Student: A loop glutamate on this mannose-6-phosphate isomerase from Candidatus Uhrbacteria meets both CDR1 and CDR3 of a nanobody. The target sequence is: MNETTPINIRPWGRYDILETGVAHQVKRITVEPHYRLSLQFHHFRVEHWIVVSGQGLMTLVDQEFQINPGSYVCVPVETLHRVECISDEPLVFIEVWTGSLLNENDIVRVQDDYARVASSSSCSHESY

The starting nanobody, our first reference, is: EVQLVESGGGLVQAGGSLRLSCVASGITLGNGLSAWYRQPPGNERDWVATIQGSVRYEADSVKGRFTVSRDNAKNTLYLQMNSLEPEDTATYYCWDGRNGIWGQGTLVTVSS

This is the structural model for those sequences.
């Protein structure tokens, strides 16, 4: 399947939506070396991660642990989590969403390395 | 009966303080994710603060002024709000992630 879709670029890397079904969504997440995602939680979805390449430092609530190719992580609903790429190559993992509402807007960012860019901008809405 | 009941809202002058309480009944807050949100008049509901286990975070707009805490013996979530500003005027809601429920809200009005 070779369809040109918009690439979802973020300051930390990118994500690619690989499949969308009625009760699931599958993504590939790519985190660039030494970048990290926001510390976040979701109201309505569970995330299942399988690491494909690279190495990460996973935060789950108050625990930190390293993840490597083949690692599996389950992120339940309402669970604070973040990952940082700690390898010199990108961290790549497959993320499967399941739950009652599978929407990109179901995200609460509680700590975000990149939010400062928005606060230093004009009064108008900034793209983030 | 399963519910979250917020209290402690009211009218306060700018620069003042309030402590909001959210008492859970029929459920246990435990070490799960609990949160405060607020909905300013005519606006969307915004995240304010979260506590889960031993970790807590407050939104940048209230950091240093608001503190979330939880007393599991009283099954109660708190929001200590200091140095209140008129922009803090909103209905404040408690959220319990363990059971996926909202409280009914408590109105905070900050006058200049």

Tutor: That is target E78, numbering each chain sequentially. It belongs to a site of loops, including H43, V61, D62 and L80, and strands, including L39, F41 and V110. Every structure and binding change we discuss is computed, not measured.

Student: What would you expect from G97→S in the binder's CDR3?

Tutor: Much weaker predicted binding. G97 only grazes target E78, whereas serine rests against it. Extra contact need not help: the position may lack room, or need a backbone shape that glycine adopts easily.

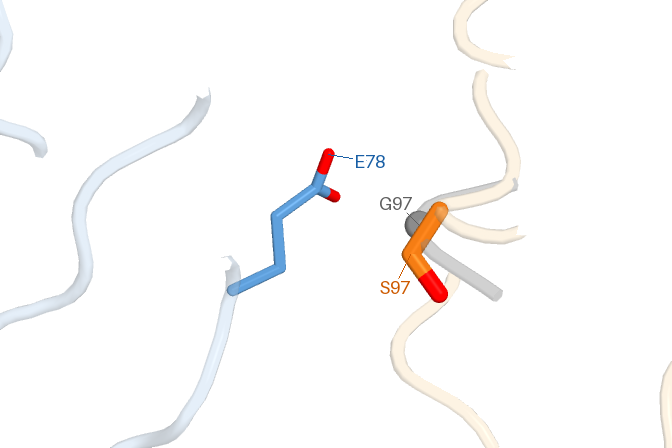
G97→S beside target E78, with the old side chain gray, the new one orange and target residues blue. Each close-up shows one of several predicted models, with close polar atoms joined by dashes; the discussion ignores those that don't recur across predictions.

Student: Is G97→N good or bad for binding?

Tutor: Very bad, by prediction. Asparagine could in principle donate a hydrogen bond to target E78, but this design has no reliable pose, so its contacts are unknown.

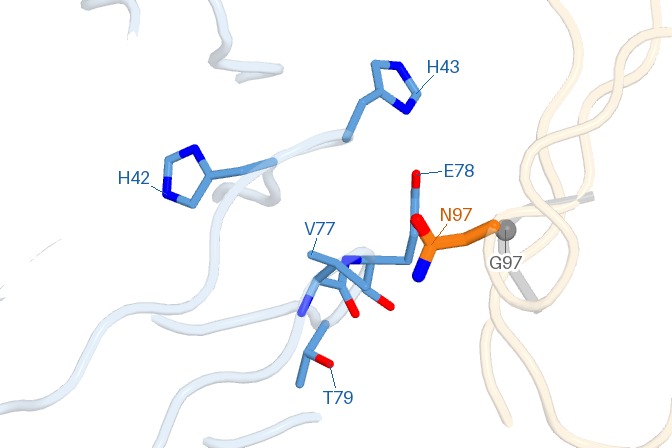
G97→N laid onto the reference pose, with target H42, H43, V77, E78 and T79.

Student: Does Q52→Y in CDR2 improve, impair or maintain binding?

Tutor: It likely impairs it greatly. Q52 lies against target V61 and hydrogen bonds to the backbone of E78 and L80. The tyrosine design finds no convincing placement; a rigid ring probably cannot reproduce the bonds of a slender amide.

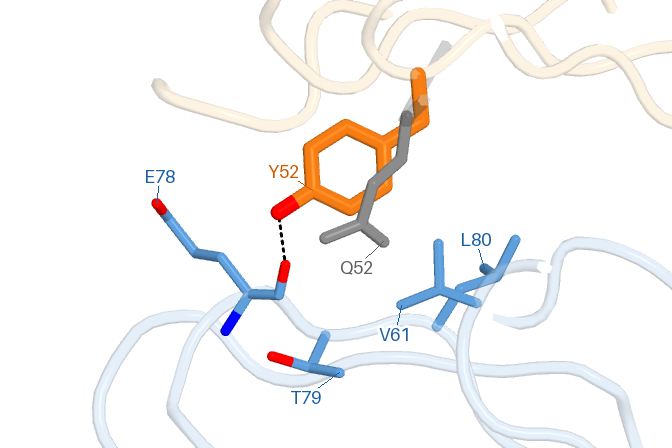
Q52→Y with target V61, E78, T79 and L80.

Student: Does the G97→I design bind less well than the reference?

Tutor: Yes, far less well in the model. Glycine's light touch on target E78 gives way to an uncertain pose. A branched hydrocarbon does not rescue the position, suggesting the trouble goes beyond polarity.

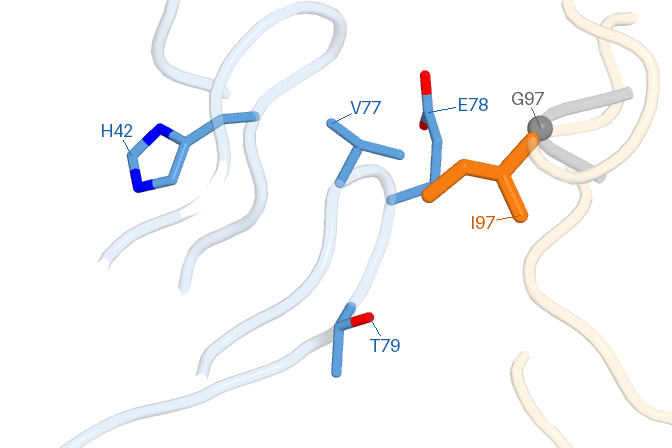
G97→I laid onto the reference pose, with target H42, V77, E78 and T79.

Student: What should I expect from Y57→K in CDR2?

Tutor: Expect much weaker binding. Y57 covers target L39, L80, V110 and Q111. Lysine keeps L39 and V110 and hydrogen bonds to Q111, but loses L80, which binder V55 now touches. A thin, charged chain is presumably a poor cover for this largely hydrophobic patch.

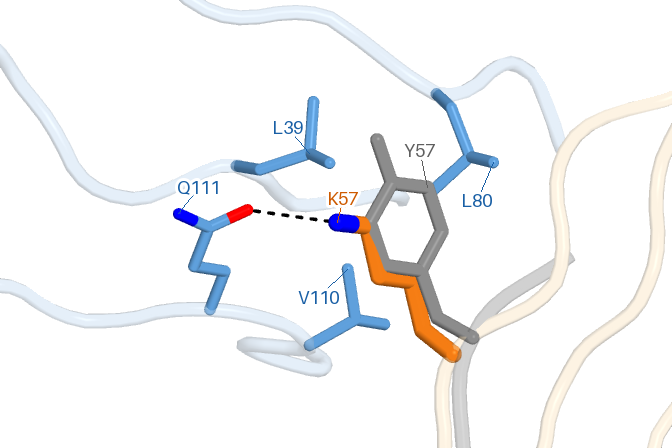
Y57→K with target L39, L80, V110 and Q111.

Student: Is Q52→D good or bad?

Tutor: The prediction is very bad, with no dependable pose. Aspartate is shorter than glutamine and lacks its hydrogen bond donor, so it may fail to engage the target backbone at E78 and L80. It also brings negative charge toward an acidic area.

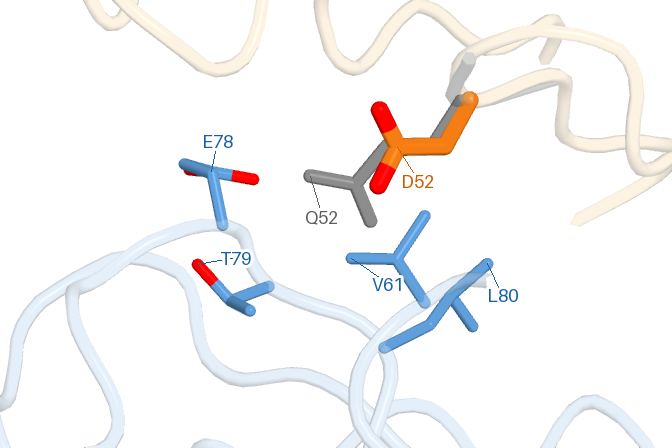
Q52→D laid onto the reference pose, with target V61, E78, T79 and L80.

Student: How would you estimate the effect of W95→N in CDR3?

Tutor: It likely impairs binding. Tryptophan both presses against and hydrogen bonds to target H43 and E78, while asparagine merely brushes H43. It has polar groups, but apparently too little reach and surface.

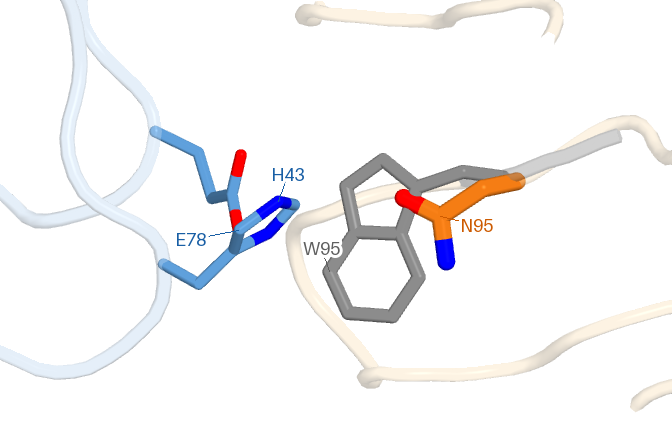
W95→N with target H43 and E78.

Student: Does S54→G in CDR2 leave the design binding less well?

Tutor: No, it is predicted to bind better, and becomes the reference. Serine hydrogen bonds to target D62, whereas glycine hardly touches it. The contacts do not explain the gain, though glycine may let the loop turn more comfortably.

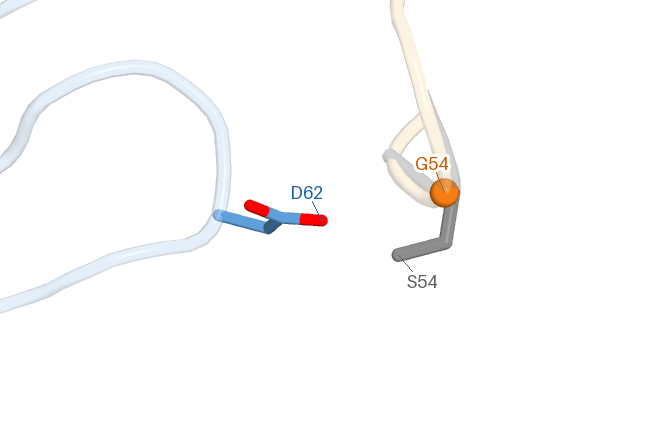
S54→G beside target D62.

Student: What would you expect if we add G100→R in CDR3?

Tutor: Stronger binding, probably. G100 has no consistent target contact, but arginine forms a salt bridge with target E78 and a hydrogen bond to the backbone of H43. Its long chain and positive tip seem well matched to those partners. The reference now carries both G54 and R100.

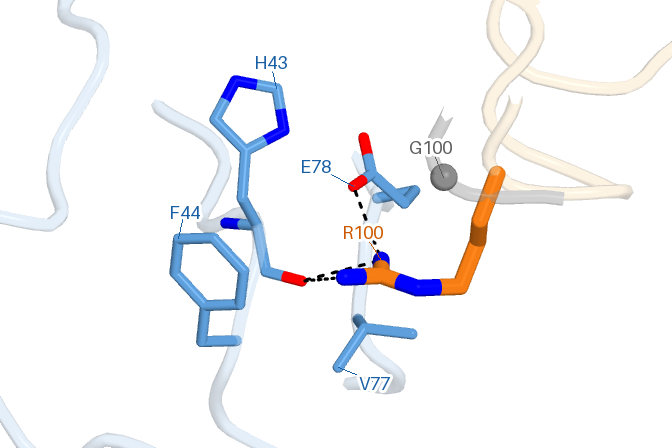
G100→R with target H43, F44, V77 and E78.

Student: Good or bad: G53→S in CDR2?

Tutor: Neither, as modelled, so G53 stays. Both residues just skim target V61 and D62. A hydrogen bond from binder G54's backbone to D62, present in the current reference, disappears without evident cost.

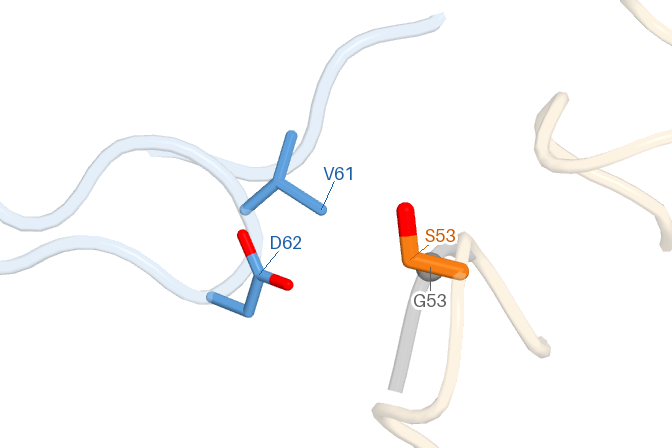
G53→S with target V61 and D62.

Student: Would Y57→F improve, impair or maintain binding?

Tutor: It likely maintains it, and we keep tyrosine. Phenylalanine covers the same target L39, L80 and V110, and adds Q111, which tyrosine no longer contacts in this reference. Taken with the lysine result, this suggests the ring matters and the hydroxyl is dispensable.

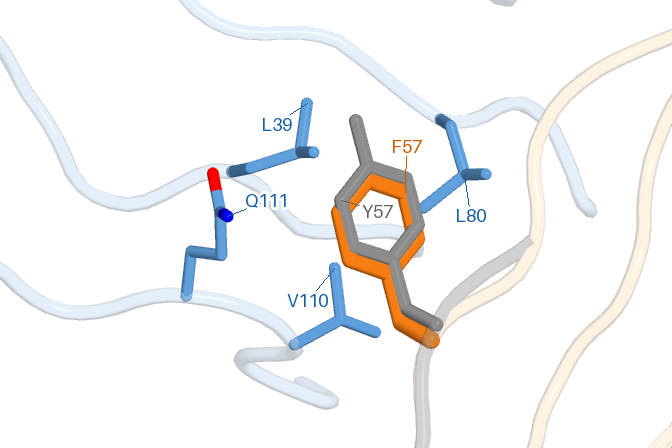
Y57→F with target L39, L80, V110 and Q111.

Student: Does L29→F in CDR1 bind less well than the reference?

Tutor: No, about as well by prediction, and it is not carried forward. Neither side chain holds a contact with the target, which probably explains the indifference. Binder Y57 regains target Q111, to no apparent benefit.

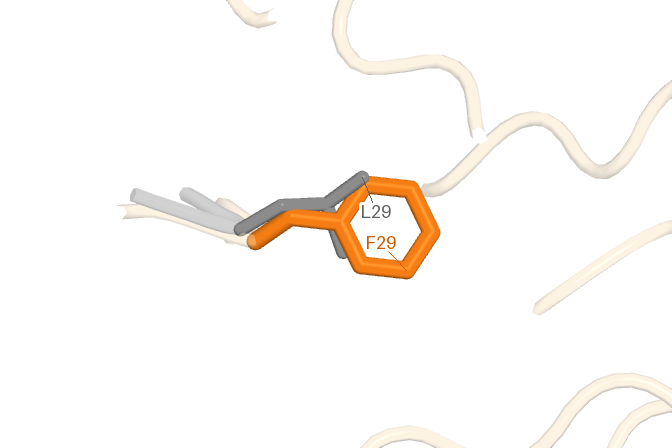
L29→F, with no target residue near enough to draw.

Student: What would you expect from W95→Y?

Tutor: Expect roughly unchanged binding, so W95 remains. In this reference, tryptophan lies against target H43 and E78 and hydrogen bonds to E78. Tyrosine keeps all that and bonds to H43 too. Elsewhere, binder Y57 picks up Q111, but R100 loses its salt bridge, so gains and losses may cancel. Unlike asparagine, either ring spans both target residues.

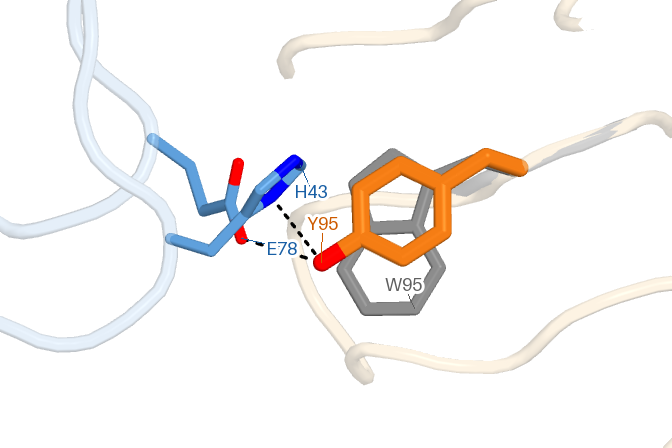
W95→Y with target H43 and E78.

Student: Is G97→L good or bad?

Tutor: Very bad, according to the model. Where glycine sits lightly by target E78, leucine leaves the pose unresolved. Small or large, polar or hydrophobic, each replacement here fares poorly, which points to a need for glycine's size or flexibility.

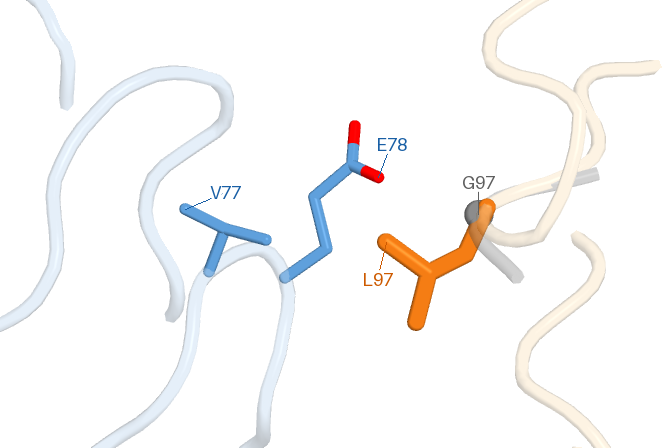
G97→L with target V77 and E78.

Student: What is your estimate for V55→I in CDR2?

Tutor: It likely impairs binding. Valine nestles against target V61 and D62, but isoleucine keeps only D62. Binder Y57 gains Q111, and G54 loses its backbone bond to D62. Since that bond also vanishes harmlessly with G53→S, a poorer fit against V61 is the likelier cause.

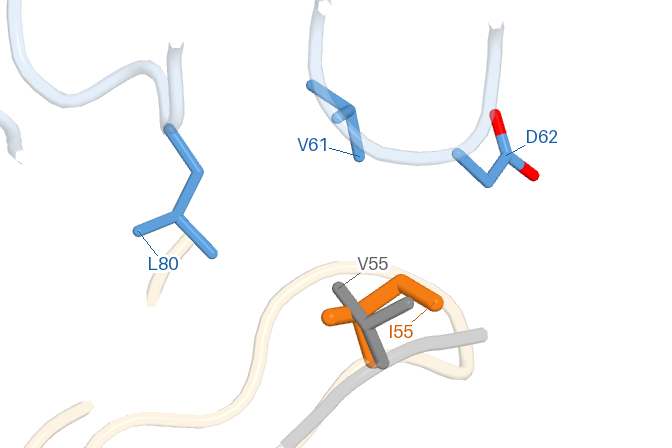
V55→I with target V61, D62 and L80.

Student: Does the R100→Y design bind less well?

Tutor: Yes, far less well by prediction, and it has no trustworthy pose. The substitution removes the group that pairs with target E78 and bonds to the H43 backbone. Yet glycine makes neither contact and still allows a pose, so the ring itself may fit badly.

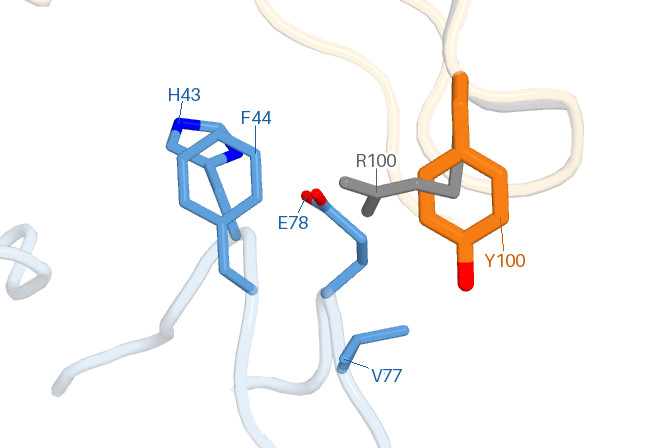
R100→Y laid onto the reference pose, with target H43, F44, V77 and E78.

Student: Which design is best overall?

Tutor: The one with S54→G and G100→R. Its predicted binding is far better than the start's, with moderate confidence in the modelled interface. Its sequence is: EVQLVESGGGLVQAGGSLRLSCVASGITLGNGLSAWYRQPPGNERDWVATIQGGVRYEADSVKGRFTVSRDNAKNTLYLQMNSLEPEDTATYYCWDGRNRIWGQGTLVTVSS

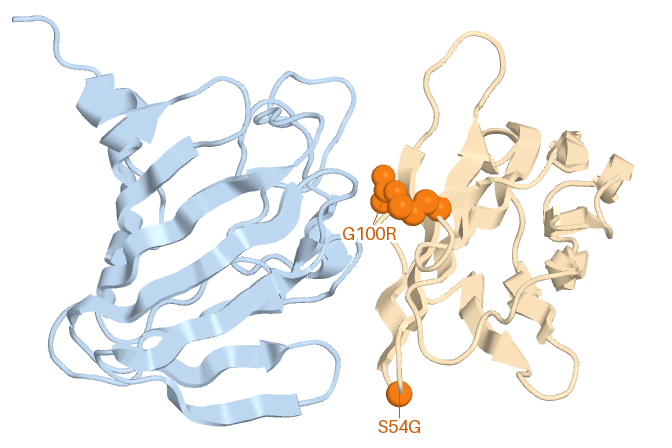
The final complex, target pale blue and binder pale orange, with the substituted positions 54 and 100 as orange spheres.

Student: So what does this target want from a binder?

Tutor: Around target H43 and E78, the predictions favor arginine at binder position 100, a hydrogen-bonding aromatic at 95 and glycine at 97. In CDR2 they favor glutamine at 52 to meet the target backbone, glycine at 54 beside D62, valine at 55 against V61, and an aromatic ring at 57 over L39, L80 and V110.

Binder L33 and T50 on target F41, Y37 on H43, and W47 on V108 and V110 also carry the interface, though their alternatives are untested. Positions 29 and 53 tolerate the substitutions tried. The predictions argue against adding a side chain at 97, tyrosine or aspartate at 52, isoleucine at 55, lysine at 57, asparagine at 95 and tyrosine at 100.